Engineer: The target is a DUF2507 domain-containing protein from Bacillaceae: MSGEDNKEQTAGQYGYDLIRNDILRTILGGEHDRLLYWVGKKVARDNPLESVEELISFFQRAEWGQLQRLKEKRSEYIFELTGDWMGRKDRRCYQLEAGFLAETFEVWHEVTTAVTYTQKRNSTIFTVHFDRNDTVNVSD

The starting design is an 88-residue minibinder: DEEEREELIEEFEEIAEEFRKLLREFLKLAERQDESAFEEFRTYLIEFIIALVGNPDISLESIIEALTEMIALLREYIERLERERRSQ

This is the structural model for those sequences.
Amino acid sequence: MSGEDNKEQTAGQYGYDLIRNDILRTILGGEHDRLLYWVGKKVARDNPLESVEELISFFQRAEWGQLQRLKEKRSEYIFELTGDWMGRKDRRCYQLEAGFLAETFEVWHEVTTAVTYTQKRNSTIFTVHFDRNDTVNVSD
Amino acid sequence: DEEEREELIEEFEEIAEEFRKLLREFLKLAERQDESAFEEFRTYLIEFIIALVGNPDISLESIIEALTEMIALLREYIERLERERRSQ
Repeated sequence: MSGEDNKEQTAGQYGYDLIRNDILRTILGGEHDRLLYWVGKKVARDNPLESVEELISFFQRAEWGQLQRLKEKRSEYIFELTGDWMGRKDRRCYQLEAGFLAETFEVWHEVTTAVTYTQKRNSTIFTVHFDRNDTVNVSD
Repeated sequence: DEEEREELIEEFEEIAEEFRKLLREFLKLAERQDESAFEEFRTYLIEFIIALVGNPDISLESIIEALTEMIALLREYIERLERERRSQ
């Protein structure tokens, strides 16, 4: 009980982690990862953003972590996400963030977009894949 | 009290197990059929998940109540999909 009282200073973070890592997995079971991707897309539709700067700020405000763009290529972008919880104990599924990124970039570039991720020791690397047959055009 | 908390956790686990079983059954049926029932329920489910993620202070009692309502809705959708399958 005393250890739980120490959590009052981090109650919002503890509750978020409990929802994110334990409660949602318990409720959703085998469908968990796939459904989170679709949830991420819905969250993006409800929170339209206009720039990478706004995207980075949204990730901070949502407590999803510190997002950084690493590479920009014709058919893919690479982002790195970091956070203090990442590492040996990190059970979080990043399909939520992946779906958010996928929808955001699909809206911005008007091309079919999918996002996958790989976990590293202390970060998560998102790869934003564009359908190279579609063009992003700033002029009509 | 600890005993009341443990009973609530057990109730949550029981209702969550029932929900998972029905969700799996529903998604199997819906994946075979591209129907409006699938879209309607998926929307409710996604909004439920968003509400949980956005409200870290939500009580376990509230989650159990929401799951109970979702179970009832899932049973209705499963029955609807099974009727449609049989009528074809």

How does it sit?

Analyst: Every structure and outcome here is predicted, not measured. The binder lays three helices against a largely hydrophobic surface. From helix 1, F12, A16 and F19 cover the patch formed by target I23, T26 and I27, while R20 hydrogen-bonds to the backbone of target T26. Along helix 2, L45, I46, I49 and I50 meet target L24, L28, L35, W38, V39, K42 and V43. Binder V53 and the loop residue P56 rest on target Y16. From helix 3, I63 and L67 reach target I23 and I27, respectively.

Engineer: What does the binder substitution F12→Y do?

Analyst: It scores far below the starting design. In helix 1, F12 lies against target I23, T26 and I27, whereas the tyrosine candidate has no reliable bound arrangement. The added hydroxyl may be costly to bury in that mostly nonpolar patch.

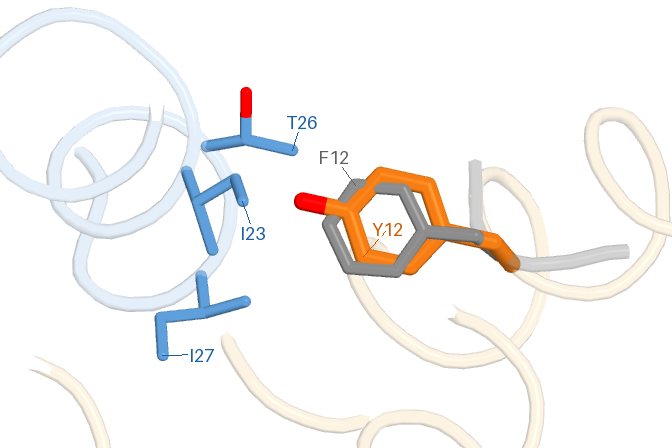
F12→Y beside target I23, T26 and I27, with the old side chain gray, the new one orange and target residues blue. In every panel, a dashed line is a polar contact in that particular model; some don't hold up in repeat predictions, and the text doesn't count them.

Engineer: How about F19→Y + K21→R, both in helix 1?

Analyst: The calculation strongly disfavors the pair. F19 touches target I27, K21 has no lasting partner, and the altered binder cannot be placed with confidence. Another buried hydroxyl is a plausible cause, but the two substitutions are not separated.

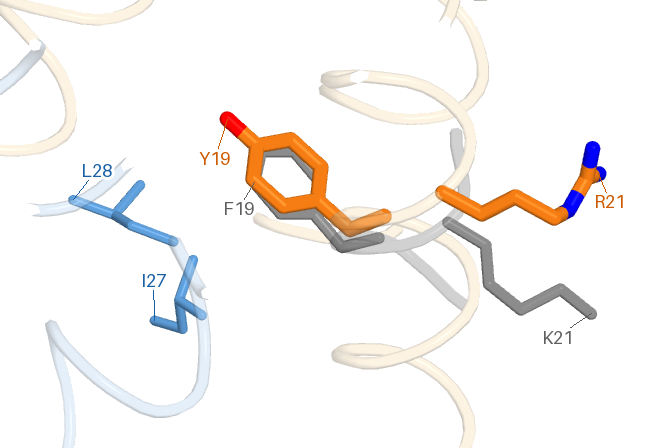
F19→Y + K21→R with target I27 and L28.

Engineer: And L45→W in helix 2?

Analyst: Predicted affinity falls sharply, so the starting design remains the incumbent. L45 sits against target L35. No dependable pose emerges with tryptophan, which suggests that its large double ring does not fit the space leucine occupies.

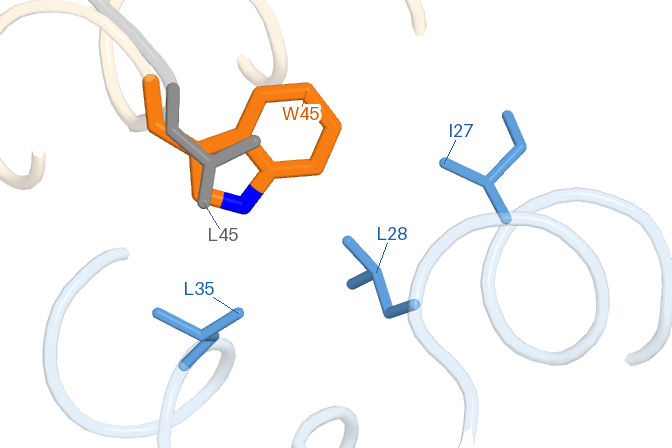
L45→W laid onto the earlier design's pose, with target I27, L28 and L35.

Engineer: What happens with V53→L, farther along that helix?

Analyst: Predicted affinity rises sharply, and this candidate becomes the incumbent. Valine meets only target Y16. Leucine keeps that contact and also reaches target R20, L24 and L96, while elsewhere binder L23 settles against target E31. The longer nonpolar side chain probably fills space that valine leaves empty.

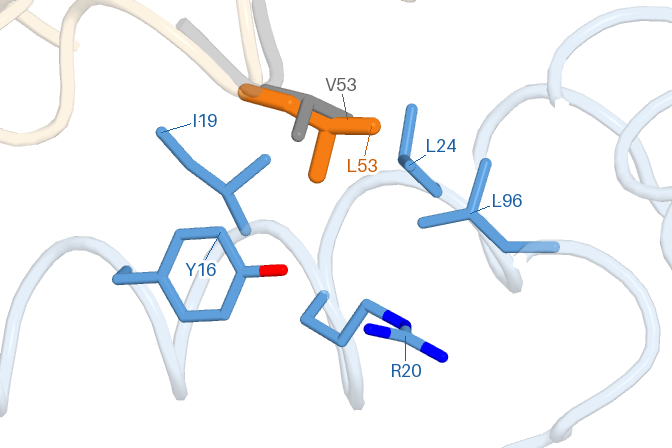
V53→L among target Y16, I19, R20, L24 and L96.

Engineer: With L53 in place, what does binder R20→Y do?

Analyst: It is expected to hurt. This helix 1 arginine hydrogen-bonds to the backbone of target T26 and lies along target I27, L28 and G29. Tyrosine holds no steady contact, and binder L53 also loses target L96. A rigid ring seems a poor replacement for a long, flexible hydrogen-bond donor.

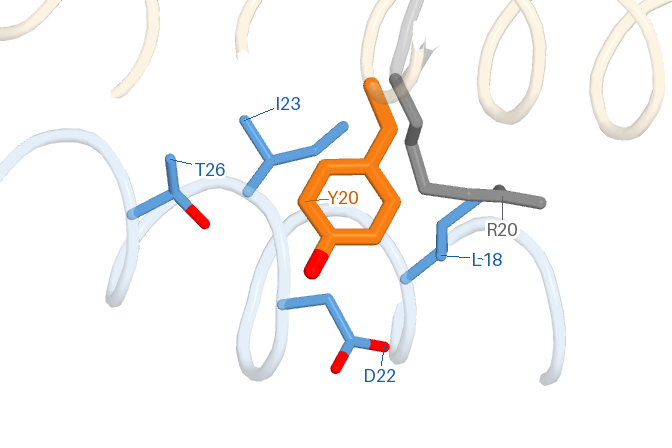
R20→Y, with the old binder laid onto the new pose, near target L18, D22, I23 and T26.

Engineer: What about A16→S + Q33→I in helix 1?

Analyst: That candidate scores above the incumbent, and both substitutions carry forward. Serine touches target T26 just as alanine does, and position 33 has no stable target contact before or after. Binder F48 regains a contact with target I27 seen in the starting design. The contacts do not reveal which substitution is responsible.

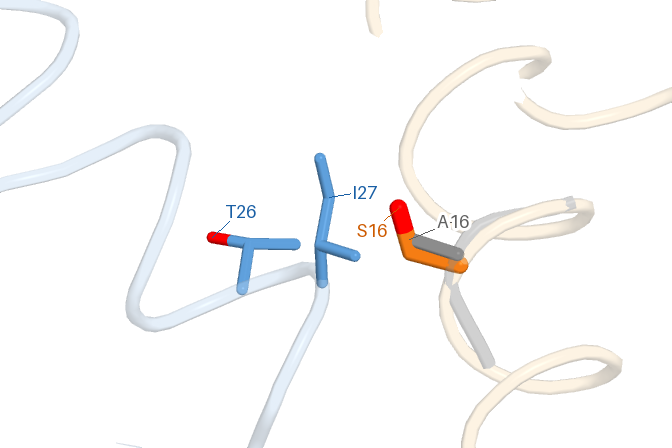
A16→S beside target T26 and I27.

Engineer: Suppose alanine returns, in S16→A + R42→I?

Analyst: Predicted affinity is about unchanged, so the incumbent stays. Position 16 still meets target T26, and position 42, in helix 2, still meets target W38. Binder R20 adds packing against target T26 and binder L45 against target L28, while F48 loses target I27. Serine looks dispensable, unless I42 offsets its removal.

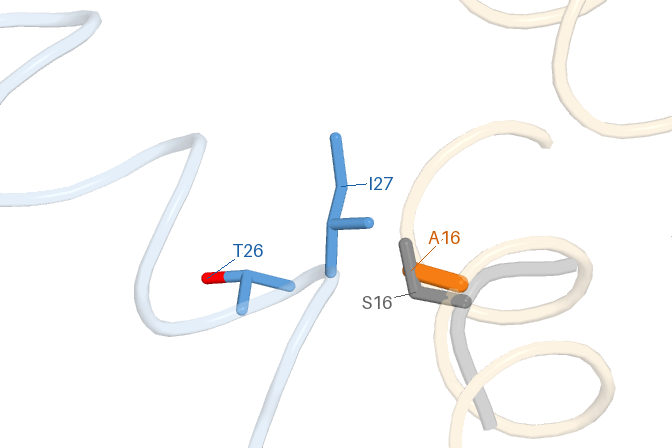
S16→A beside target T26 and I27.

Engineer: And E35→R + R42→I, both in helix 2?

Analyst: They score roughly level with the incumbent and are not kept. Binder position 35 has no regular partner with either charge. Both arginine and isoleucine at 42 lean on target W38, presumably because either offers the ring some hydrocarbon surface. Again binder L45 gains target L28 as F48 loses target I27.

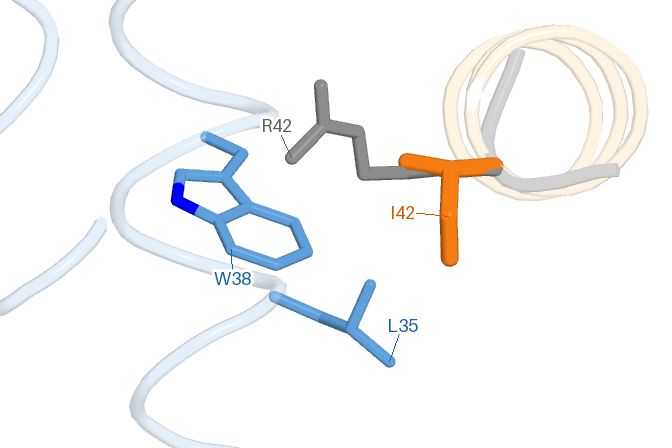
R42→I with target L35 and W38.

Engineer: How does the binder fare with L27→I + L67→F?

Analyst: It scores below the incumbent. Position 27 in helix 1 keeps target E31, and position 67 in helix 3 keeps target I27. Binder L45 and P56 pick up target L28 and G12, respectively, while F48 loses target I27. That loss also occurs in neutral candidates, so the contacts leave this decline unexplained.

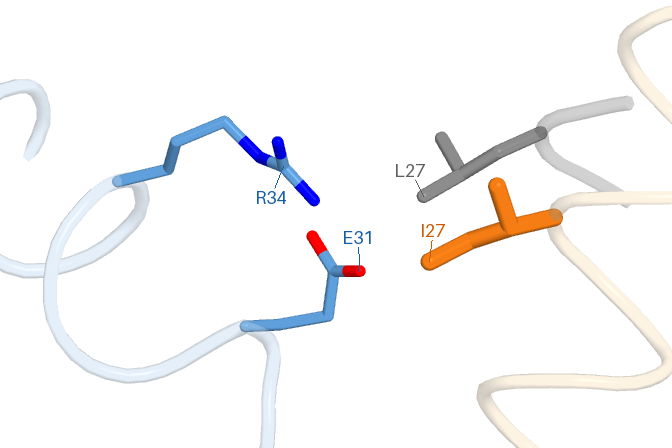
Binder L27→I near target E31 and R34.

Engineer: What does L45→V do?

Analyst: Predicted affinity falls. Valine still touches target L35, binder E31 gains a salt bridge with target R34, and P56 reaches target G12, so added contacts do not guarantee a better design. With tryptophan also disfavored, position 45 appears to suit leucine's intermediate size and shape.

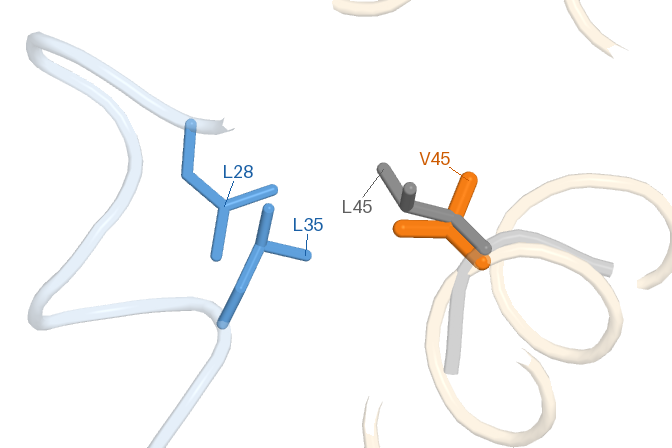
L45→V beside target L28 and L35.

Engineer: What about L52→V + P56→A?

Analyst: Together they are expected to hurt badly. L52, in helix 2, grazes target I19, L24 and I27, and valine grazes only the first two. In the loop, proline rests on target G15 and Y16, but alanine holds neither, and binder L53 loses target Y16 too. Proline's rigid ring may organize this end of the interface, though V52 could share the blame.

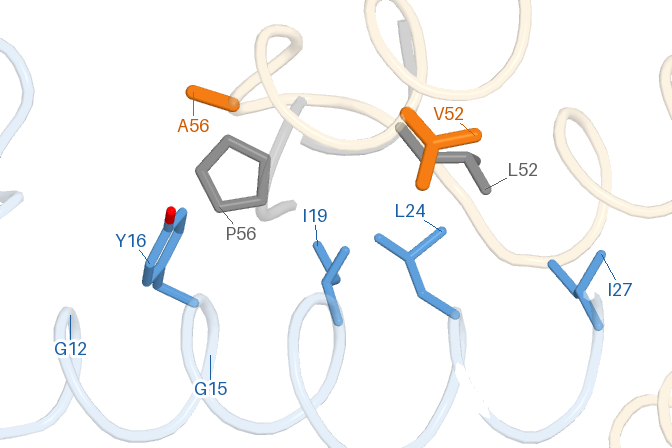
L52→V + P56→A with target G12, G15, Y16, I19, L24 and I27.

Engineer: And L53→E?

Analyst: The calculation disfavors it. Glutamate hydrogen-bonds to target Y16 and W64 and lies against target Y16 and L96, but gives up leucine's contacts with target R20 and L24. Binder L52 now presses on target L24. The new hydrogen bonds probably do not repay the cost of taking a charged group out of water.

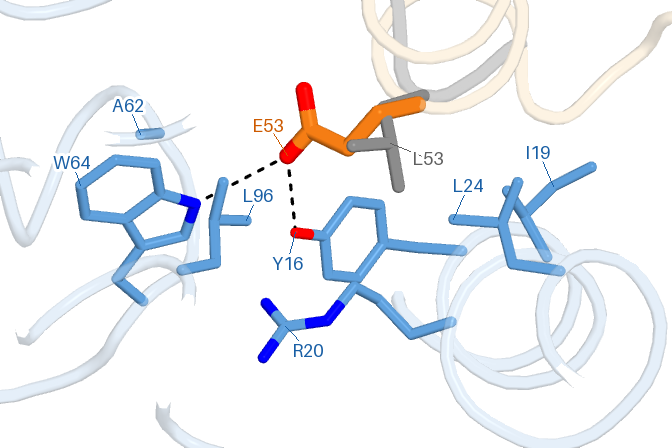
L53→E among target Y16, R20, L24, W64 and L96.

Engineer: What comes of I9→V in helix 1?

Analyst: It makes no appreciable difference to predicted affinity, and the incumbent stays. Neither side chain is in sustained contact with the target, which may be why removing a carbon is tolerated.

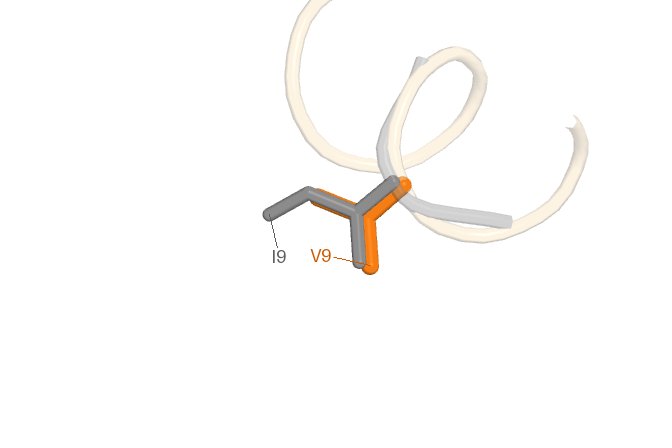
I9→V, with no target residue close enough to draw.

Engineer: How about S16→Q + F19→V?

Analyst: This candidate scores far below the incumbent. S16 and F19 ordinarily cover target T26 and I27 from helix 1, but the pair of replacements yields no trustworthy pose. Glutamine may crowd a site suited to small residues, valine may leave a gap where the ring sits, or both.

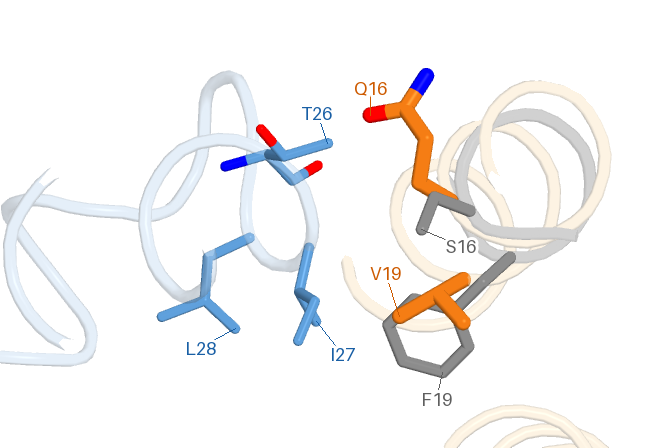
S16→Q + F19→V with target T26, I27 and L28.

Engineer: What if the binder carries R20→Y + L52→V?

Analyst: Predicted affinity falls steeply. The binder has no convincing placement, so new contacts cannot be assigned. It lacks the arginine that bonds to the backbone of target T26, and the side chain brushing target I19, L24 and I27 is shorter. R20→Y is already disfavored alone in an earlier incumbent, and V52 may compound that.

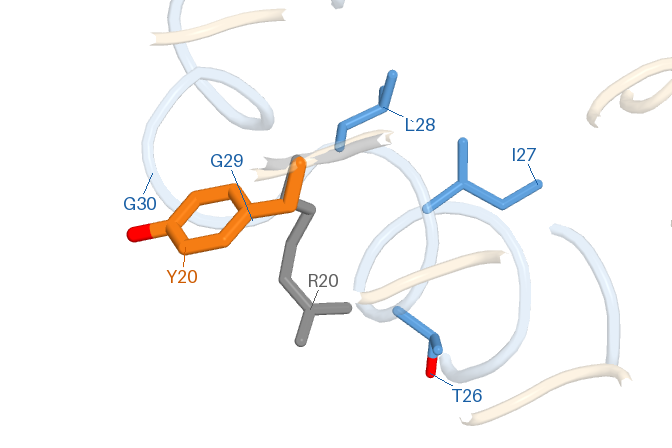
R20→Y laid onto the earlier design's pose, with target T26, I27, L28, G29 and G30.

Engineer: And L52→W + I58→L?

Analyst: The pair is heavily disfavored by the calculation. Glancing contacts become firmer, with W52 against target L24 and I27 and the loop residue L58 against target I19. Binder L45 also gains target L28. However, binder R20, F48 and P56 lose target G29, I27 and G15, respectively. Extra bulk may be unseating other parts of the interface.

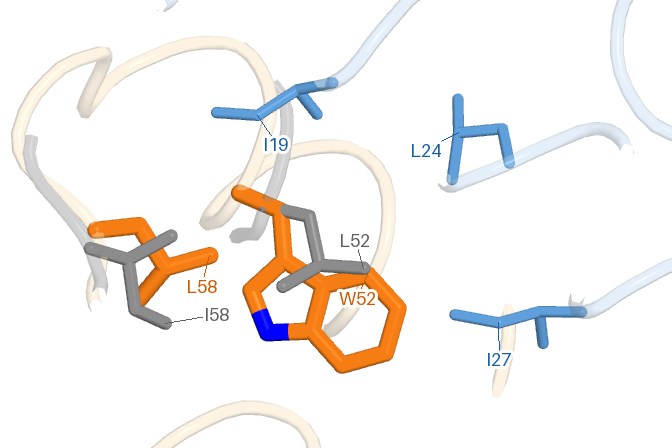
L52→W + I58→L beside target I19, L24 and I27.

Engineer: What does I50→M + L52→F do in helix 2?

Analyst: It is expected to hurt greatly. I50 spans target V39, K42 and V43, whereas methionine retains only target K42. F52 sits more firmly than leucine on target L24 and I27, but binder F48 loses target I27. Uncovering the target valines and crowding by the new ring are both possible causes.

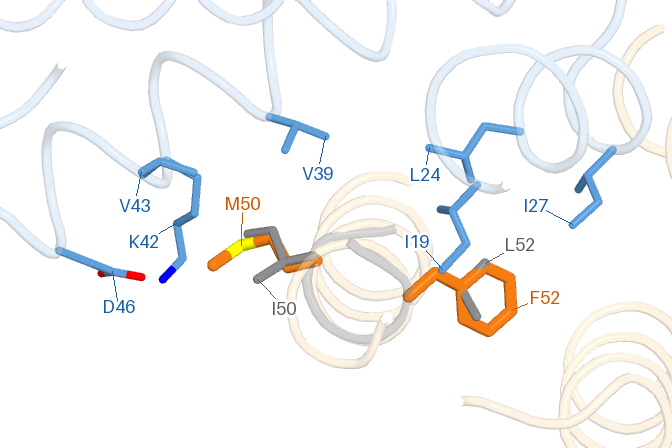
I50→M + L52→F with target L24, I27, V39, K42 and V43.

Engineer: How about L52→I + I58→V?

Analyst: It scores far below the incumbent. I52 makes fuller contact with target I19 and L24 but no longer brushes target I27. V58 skims target I19 as isoleucine does, and binder L45 gains target L28. These modest shifts do not explain so large a drop, although branching next to the backbone may suit helical position 52 poorly.

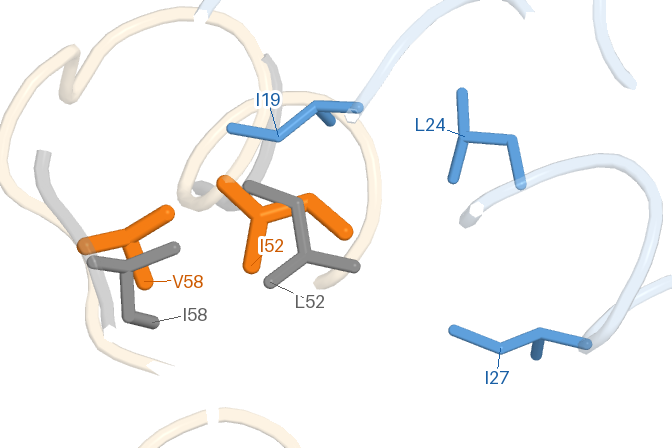
L52→I + I58→V beside target I19, L24 and I27.

Engineer: Which design is best overall?

Analyst: The one carrying A16→S + Q33→I + V53→L. It scores far above the start, and its interface is predicted with confidence. Its sequence is: DEEEREELIEEFEEISEEFRKLLREFLKLAERIDESAFEEFRTYLIEFIIALLGNPDISLESIIEALTEMIALLREYIERLERERRSQ

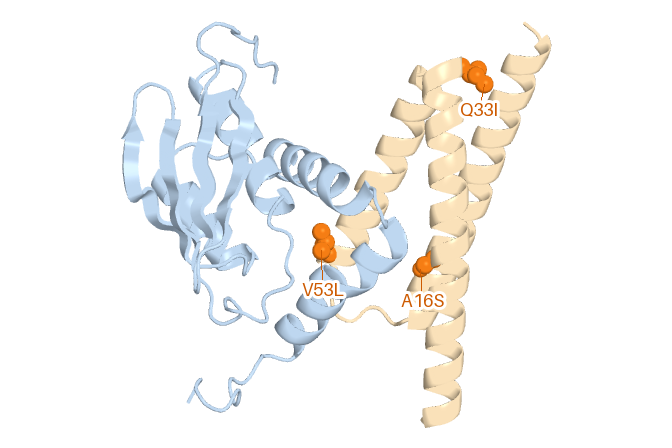
The whole final complex, with the target pale blue, the binder pale orange and the side chains from A16→S + Q33→I + V53→L as orange spheres.

Engineer: So what does this target want from a binder?

Analyst: The predictions favor closely fitted hydrophobic side chains along helix 2. The clearest preference is leucine at 53, reaching target Y16, R20 and L24, over shorter valine or charged glutamate. Position 45 also favors leucine, against target L35, over valine or tryptophan. Binder I46, I49 and I50 cover the surface around target V39, and P56 rests on target G15 and Y16, though no candidate isolates their contributions.

Around target T26 and I27, the favored binder keeps phenylalanine at 12 and 19, a small residue such as serine or alanine at 16, and arginine at 20 for the backbone hydrogen bond. I63 and L67 add nonpolar cover over target I23 and I27. Binder positions 9, 35 and 42 appear more tolerant.

The calculations argue against tyrosine at binder 12 or 20 and, less directly, against replacing F19. They also favor leaving L52 alone despite its light contact: every candidate that alters it scores far lower, though each carries a second substitution. An extra contact or hydrogen bond is not enough reason to disturb a side chain that already fits.